Reading the swaps in a minibinder against a bacterial monooxygenase

The surface this binder covers is a mostly helical stretch in the C-terminal half of an antibiotic biosynthesis monooxygenase from Proteiniphilum sp. X52. It offers glutamines, a lysine and a histidine, mixed with a few nonpolar side chains. The 86-residue minibinder meets it with its first two helices and the loop between them. Nothing here is measured: the structures are predictions, and every effect on binding comes from how a model rates the predicted interface.

Target sequence: MAEIEVHSEQLEAYLAAAKEIQQKSLAEEPGVLCLFATQMKEDNNSFRILEIYASQEAYQHHIQTAHFQKYKQGTLHMVKSLKLQDLTPLDRETMKSIFKRMK

Starting binder sequence: SIQELIEVAKAFQESLRPAMGGVELPKEQVISNLKINRLLSKGFVEDLDEYDELVEEAENAESDEEAMEKAIDALEKLIELLEENQ

Predicted starting complex, target first:
Amino acid sequence: MAEIEVHSEQLEAYLAAAKEIQQKSLAEEPGVLCLFATQMKEDNNSFRILEIYASQEAYQHHIQTAHFQKYKQGTLHMVKSLKLQDLTPLDRETMKSIFKRMK
Amino acid sequence: SIQELIEVAKAFQESLRPAMGGVELPKEQVISNLKINRLLSKGFVEDLDEYDELVEEAENAESDEEAMEKAIDALEKLIELLEENQ
């Protein structure tokens, strides 16, 4: 999971960049299972992004793609703070069903 | 693709400009990104010697301002090289 805070003057540009990487990653990388981005209701500059990869190899491929690097390098000046946390899914079968319901 | 790498380099170069607050960025992250862009470009550009010299100058710069200027120069050279191989 990524916890991101952006500078308020960069919010609109960040949202555009985040949308682009999300769309390209899901369209081009079958190993990217989930990029679920949420914005905090009481702090518009703070985001929580749940990331799910099919494997460690899929993650390593993702961070080496041009679209990831365009996002990461192009938003470097927009990000006030970043925290990355490794998480273990508790119930993989229920997680699969969640995305099937979203049409 | 070469076009995607050009877009990466241009996006990064723009984030480094003084109007975008580039001087305040962590130098280590900037140098790391220059080295990542080298790795991604290796298969498309035969000669990266000039790029590598500019990256080394940025890495060895005495001030953050000089480091960012050299990083911008390095990215300009990389963009030129990628465009020549497009």

In the starting design, the binder's first helix lays Glu4, Glu7, Val8, Phe12 and Ser15 along the target from Ala66 to His77. Binder Met20 and Leu25, in the loop, cover the His77 end. The second helix runs back along the same stretch, with binder Gln29 at target Leu76, Asn33 and Asn37 at target Gln73, and Ile36 and Leu40 at target Gln69. A script picks the swaps, always in the binder, and each candidate is compared with the best design so far, the incumbent.

The first candidate is L40H, and predicted affinity falls sharply. Binder Leu40, on the second helix, rests against target Gln69, whereas with histidine there the model cannot place the binder reliably. Leucine can cover the methylene groups of a glutamine without needing a hydrogen-bond partner, and a flat, polar ring may do that job less well in this design.

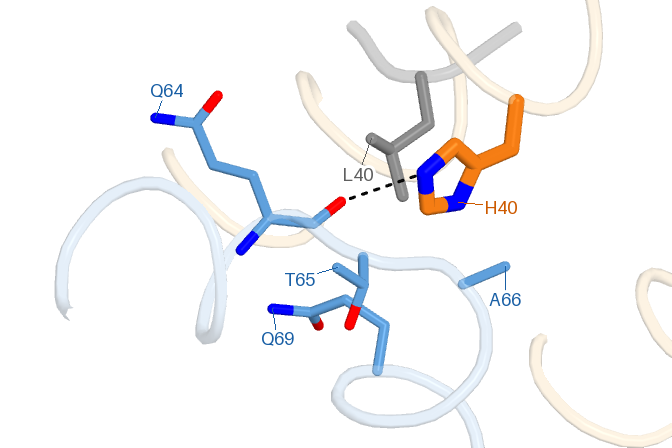
L40H beside target Gln64, Thr65, Ala66 and Gln69, with the old side chain in gray, the new one in orange and the target's residues in blue. Dashes in these pictures mark polar contacts in a single prediction; a bond that most other predictions lack is treated as absent in the text.

With V8W, the design is predicted to bind far worse. Binder Val8, on the first helix, nestles among target Ala66, Gln69 and Lys70, and the tryptophan version has no dependable bound arrangement. A large indole probably cannot fit where the two helices approach so closely.

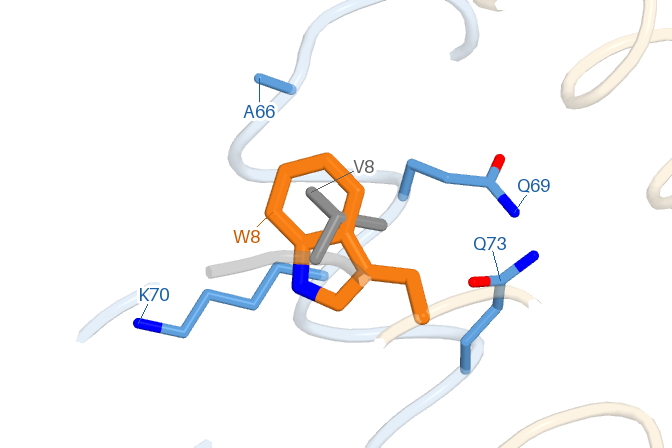
V8W with target Ala66, Gln69, Lys70 and Gln73.

V8A tries a smaller side chain at the same spot, and predicted affinity drops steeply. The model no longer settles on a complex. Alanine suits a helix well, so the likelier trouble is that a lone methyl leaves empty the space valine fills between target Ala66 and the stems of Gln69 and Lys70.

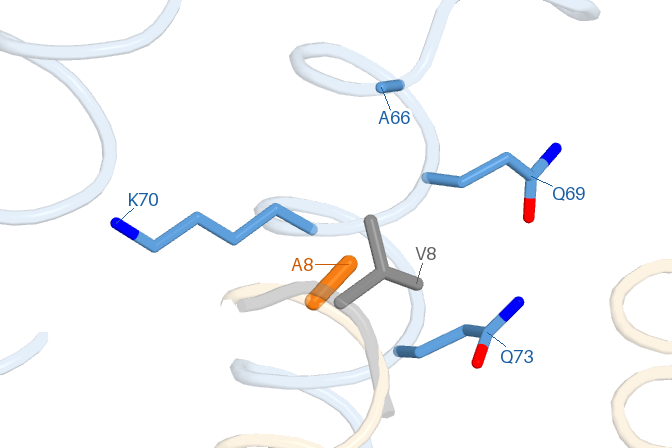
V8A laid onto the earlier design's pose, with target Ala66, Gln69, Lys70 and Gln73.

The double swap V8I/N37Y is predicted to bind much worse, and its docking is uncertain. Isoleucine adds a carbon to binder Val8, while tyrosine replaces the second-helix amide that hydrogen-bonds to target Gln73. Either crowding at position 8 or the loss of that bond could be responsible, and the pair does not tell us which.

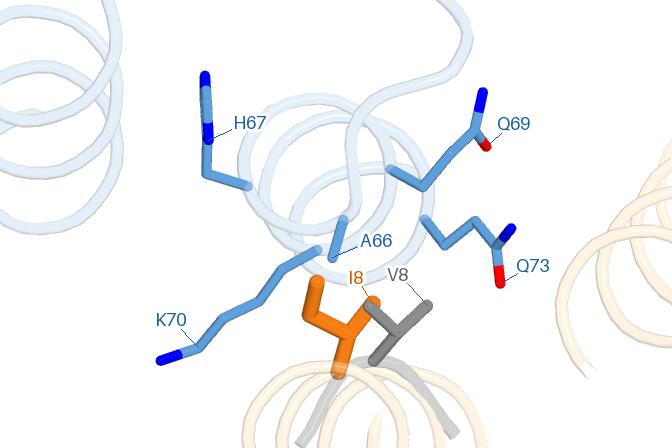
V8I laid onto the earlier design's pose, with target Ala66, His67, Gln69, Lys70 and Gln73.

For E4N/S15T, predicted affinity falls a long way, leaving no trustworthy placement. In the incumbent, binder Glu4 touches target Ala66 and lies near the like charge of target Glu28. Binder Ser15 hydrogen-bonds to the backbone of target Gln73 and leans on His77. Threonine keeps the hydroxyl but adds a methyl that may be awkward so near the target's main chain, though the asparagine could just as well be to blame.

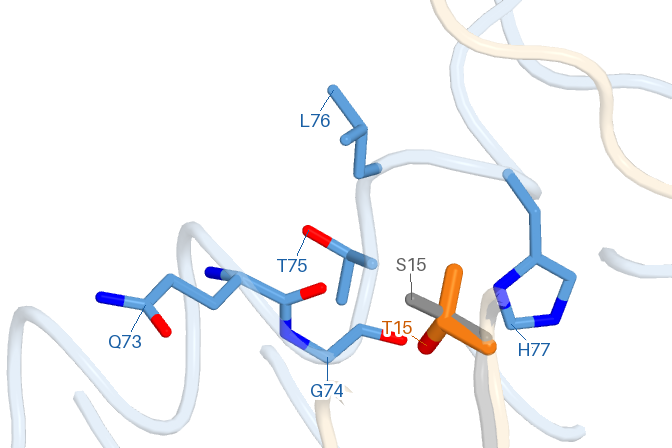
S15T laid onto the earlier design's pose, with target Gln73, Gly74, Thr75, Leu76 and His77.

Next is V8D, which is predicted to bind far worse. Valine's contacts with target Ala66, Gln69 and Lys70 give way to an unresolved interface. An acid beside a lysine can look attractive, but a short carboxylate here would have to shed much of its water. Taken with tryptophan and alanine, this suggests the site needs both the size and the nonpolar character of valine.

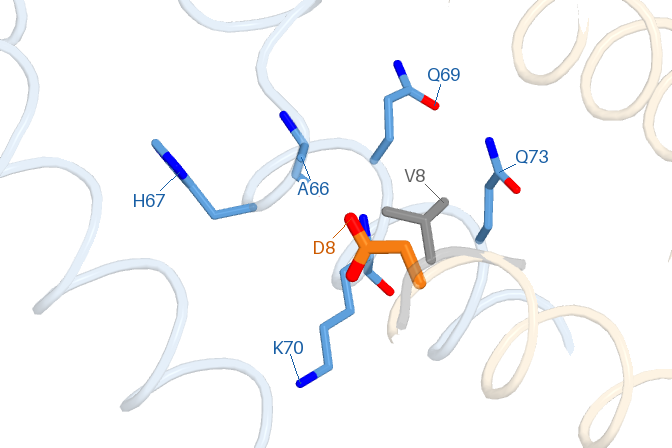
V8D laid onto the earlier design's pose, with target Ala66, His67, Gln69, Lys70 and Gln73.

E4R reverses a charge near the start of the first helix, and predicted affinity falls heavily. On paper, arginine turns the repulsion from target Glu28 into an attraction, yet the model finds no convincing way to dock it. Perhaps glutamate's fit against target Ala66 matters more, or the helix prefers an acid near its N-terminus. The contacts do not settle it.

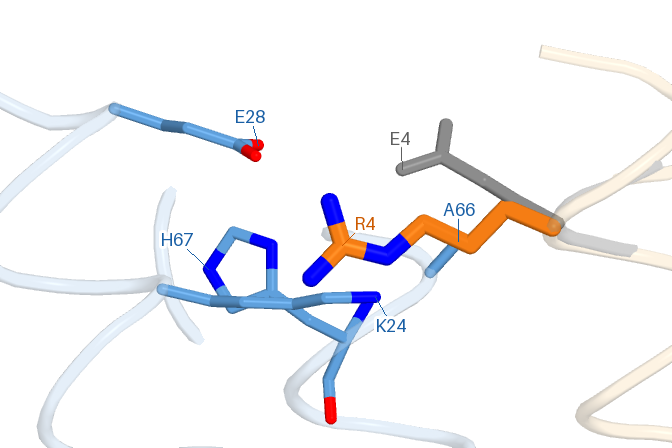
E4R laid onto the earlier design's pose, with target Lys24, Glu28, Ala66 and His67.

The L40Y candidate is predicted to bind much worse. Where binder Leu40 lies against target Gln69, tyrosine yields no stable picture of the complex. As with histidine, a rigid ring seems a poor substitute for leucine in the starting design.

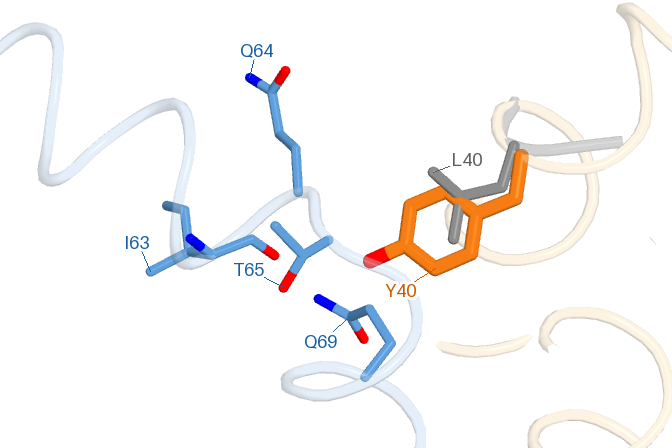
L40Y laid onto the earlier design's pose, with target Ile63, Gln64, Thr65 and Gln69.

With N37E, predicted affinity falls sharply and the binder's position becomes uncertain. Binder Asn37 can both donate and accept in its pairing with target Gln73. Glutamate is longer, charged and only an acceptor, which may spoil that pairing. So many different swaps unsettling the complex also suggests that the starting interface has little margin, so each chemical explanation deserves some caution. The starting design is still the incumbent.

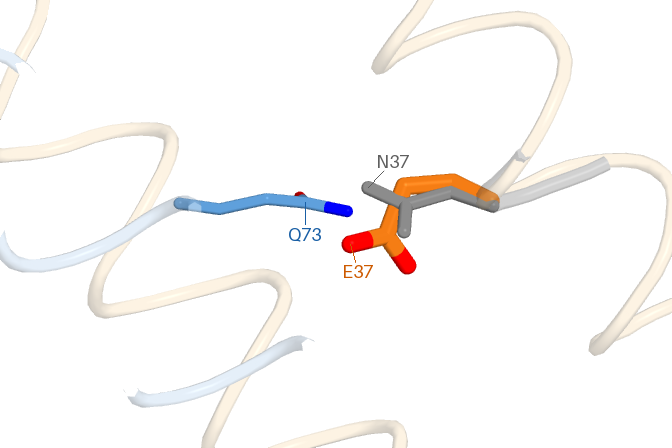
N37E laid onto the earlier design's pose, with target Gln73.

G22K/L40H comes next, and predicted affinity rises. Binder position 22, in the loop, has no lasting contact with the target as either glycine or lysine, and His40 only grazes target Gln64 and Gln69. Other contacts shift: binder Ser15 gains hydrogen bonds to the backbone of target Leu76 and His77 and now touches Gly74. Binder Glu7 loses its salt bridge and close contact with target Lys70, and Glu4 no longer sits near target Glu28.

Since L40H alone is predicted to bind far worse, Lys22 makes the difference when histidine is present. It may act by restricting a flexible loop, but no direct contact explains it, and we cannot say whether His40 helps or is merely tolerated. Both swaps carry forward in the new incumbent.

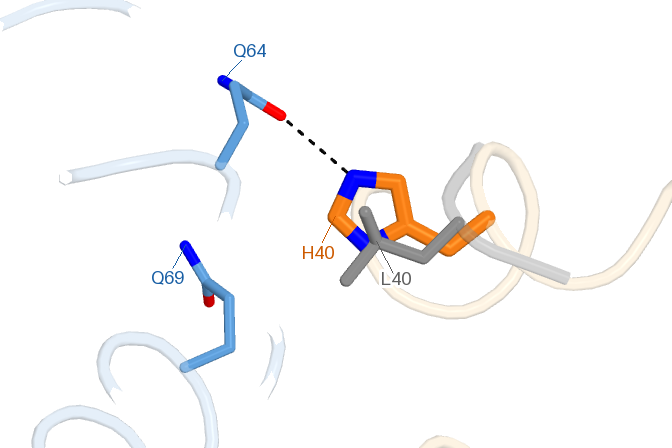
L40H, one swap of the pair, with target Gln64 and Gln69.

F12S leaves predicted affinity about the same. Binder Phe12, on the first helix, lies against target Gln73, and serine keeps in touch with that residue while adding a hydrogen bond to it. The salt bridge from binder Glu7 to target Lys70 returns, as does the closeness of binder Glu4 to target Glu28. The polar contact may compensate for the lost ring, but the incumbent keeps Phe12.

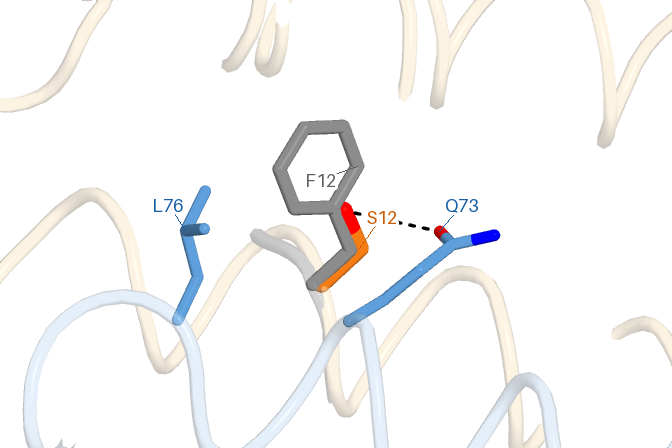
F12S with target Gln73 and Leu76.

With V23Y, the candidate is predicted to bind better. Binder Val23, in the loop, makes no consistent contact with the target. Tyrosine reaches target His7, Glu9 and His77 and hydrogen-bonds to Glu9 and Gln10. This extends the interface to the target's N-terminal segment, and the chemistry plausibly suits it: an aromatic ring for the histidines and a hydroxyl for the acid and the amide. Tyr23 joins the incumbent.

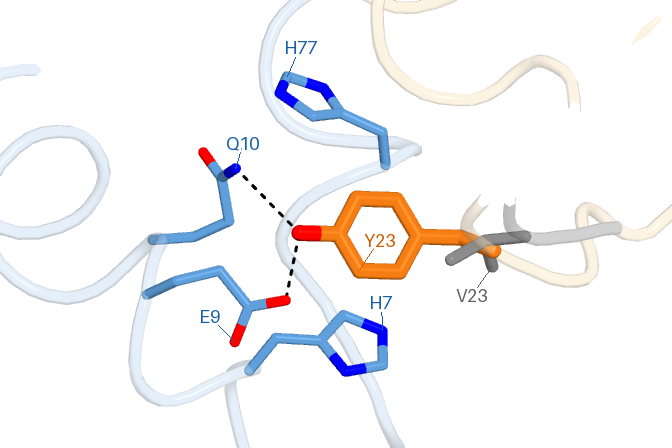
V23Y with target His7, Glu9, Gln10 and His77.

Predicted affinity rises with P18T. At this position, late in the binder's first helix, proline and threonine both touch target His77. Binder Ser15 actually loses its bond to the backbone of target Leu76, and Tyr23 no longer presses against target Glu9, so the contacts do not account for the gain. One possibility is that threonine, which has the backbone NH that proline lacks, lets the helix end more comfortably. Thr18 is carried forward.

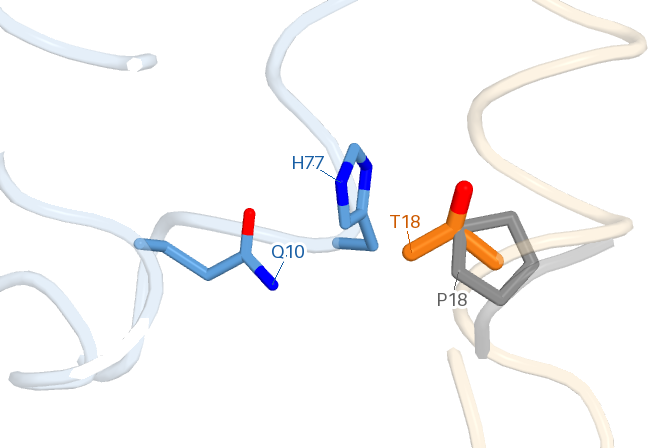
P18T with target Gln10 and His77.

E7R is predicted to bind far worse. Binder Glu7 only brushes target Lys70 in the incumbent, yet with arginine the model loses its hold on the complex. A positive charge facing that lysine is a likely cause. A residue that contributes little direct contact can still be sensitive to charge reversal.

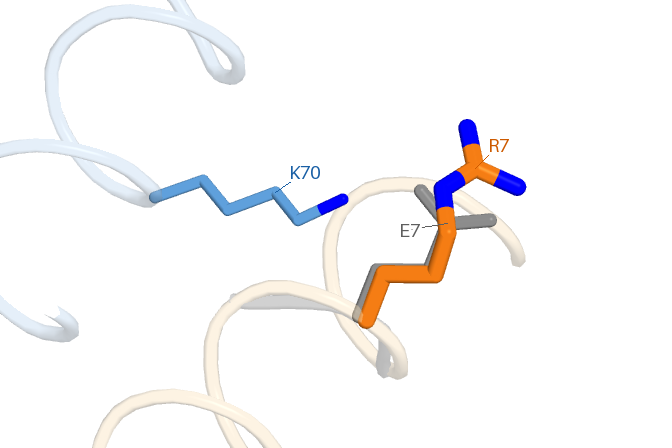
E7R laid onto the earlier design's pose, with target Lys70.

For S32D, predicted affinity is essentially unchanged. Neither serine nor aspartate at this second-helix position keeps any contact with the target. Binder Tyr23 settles against target Glu9 and Gln10, while binder Gln29 comes away from target Leu76. The position seems far enough from the interface to tolerate an acid, and the swap is not kept.

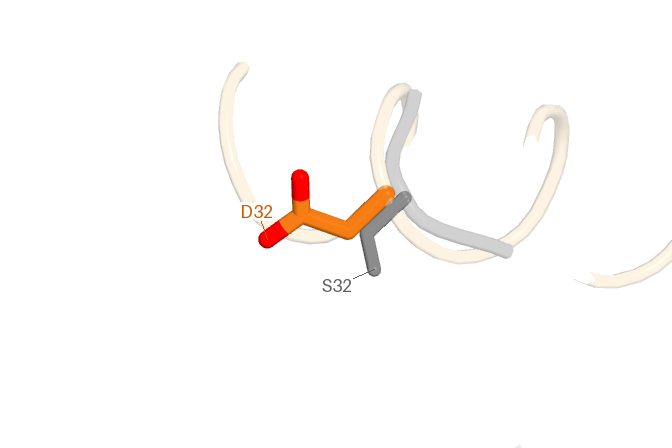
S32D, with no target residue close enough to be drawn.

The F12L candidate is predicted to bind about as well as the incumbent. Leucine lies against target Gln73 just as phenylalanine does, and binder Tyr23 makes closer contact with target Glu9 and Gln10, including a hydrogen bond to the latter. Aromaticity appears unnecessary at position 12, though Phe12 stays.

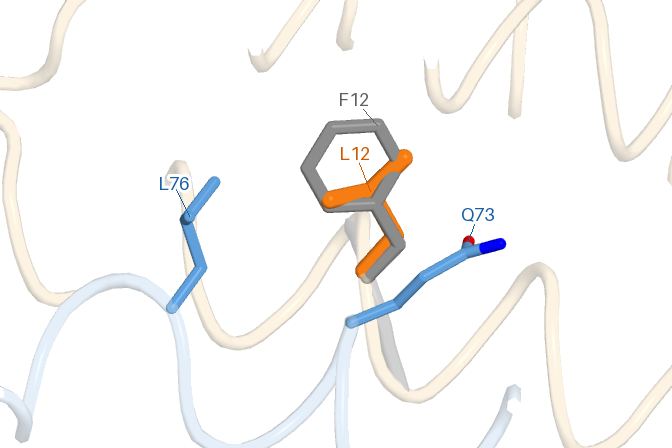
F12L with target Gln73 and Leu76.

With F12N, predicted affinity holds level. Like serine, asparagine touches target Gln73 and hydrogen-bonds to it. A glutamine offers both a nonpolar stem and a polar tip, which may be why either kind of partner can serve. The incumbent is unchanged.

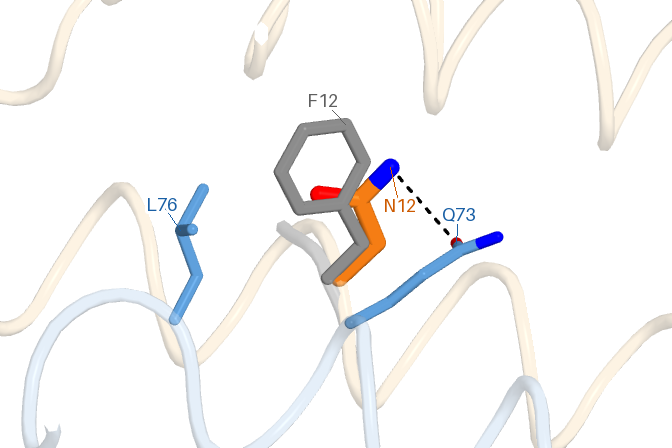
F12N with target Gln73 and Leu76.

F12Q follows, and predicted affinity falls steeply. The contact with target Gln73 gives way to a complex the model cannot pin down. Neither size nor polarity alone explains this, since phenylalanine is bigger and asparagine carries the same amide. The extra methylene might put that amide in an unhelpful place, but there are no contacts to confirm it.

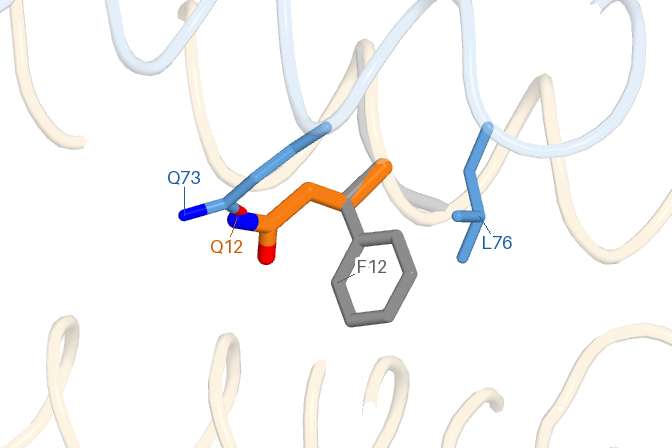
F12Q laid onto the earlier design's pose, with target Gln73 and Leu76.

The pair S15D/Y23L is predicted to bind much worse, with no reliable docking. In the incumbent, binder Ser15 sits against target Gly74 and His77 and hydrogen-bonds to both the backbone and side chain of His77. Binder Tyr23 touches target His7 and His77 and bonds to Glu9. Aspartate puts a charge into a close-fitting site, and leucine gives up both ring and hydroxyl. Either could be costly, and their effects cannot be separated here.

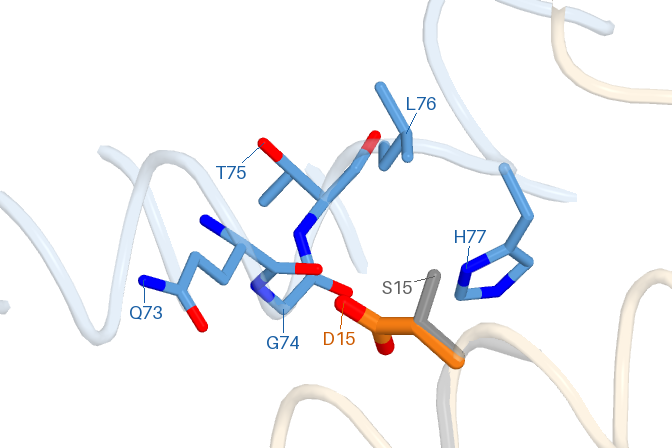
S15D laid onto the earlier design's pose, with target Gln73, Gly74, Thr75, Leu76 and His77.

The best design overall is therefore P18T/G22K/V23Y/L40H. It is predicted to bind far better than the start, and the model is confident of its interface.

Final binder sequence: SIQELIEVAKAFQESLRTAMGKYELPKEQVISNLKINRLHSKGFVEDLDEYDELVEEAENAESDEEAMEKAIDALEKLIELLEENQ

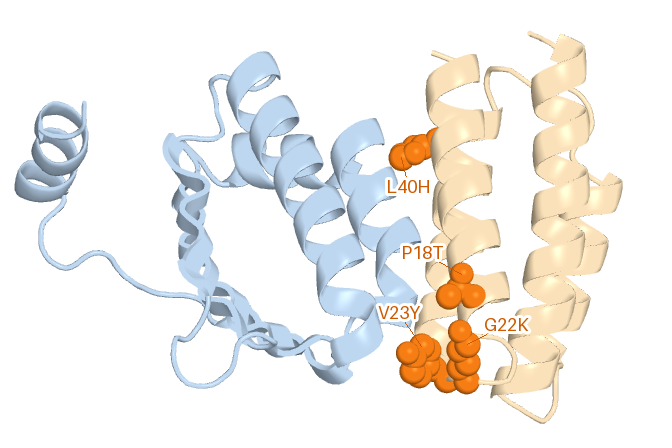
The whole final complex, with the target in pale blue, the binder in pale orange and the side chains that differ from the start as orange spheres.

For this target, the predictions favor a binder that follows the helical surface from Ala66 to His77 and reaches across to His7 and Glu9. At one end, they favor a compact nonpolar valine at binder position 8, among target Ala66, Gln69 and Lys70, with Glu4 and Ile36 alongside. In the middle, target Gln73 is met by binder Asn33, a hydrogen-bonding Asn37 and position 12, where phenylalanine, leucine, serine and asparagine fare similarly. At the other end, binder Ser15, Thr18, Tyr23 and Leu25 gather around target His77, with Leu25 and Gln29 covering Leu76. The small hydroxyl of Ser15 appears well suited to the target's backbone, although that position is never swapped alone, and Tyr23 supplies the ring and hydroxyl that reach target His7 and Glu9. The predictions also favor threonine over proline at 18, and lysine over glycine at 22 in the presence of His40, possibly through the shape of the binder itself.

They disfavor a bulky, tiny or acidic residue at binder position 8, arginine at 4 or 7, glutamine at 12 and glutamate at 37. Rings at position 40 fare poorly in the starting design, so histidine there is supported only in company with Lys22.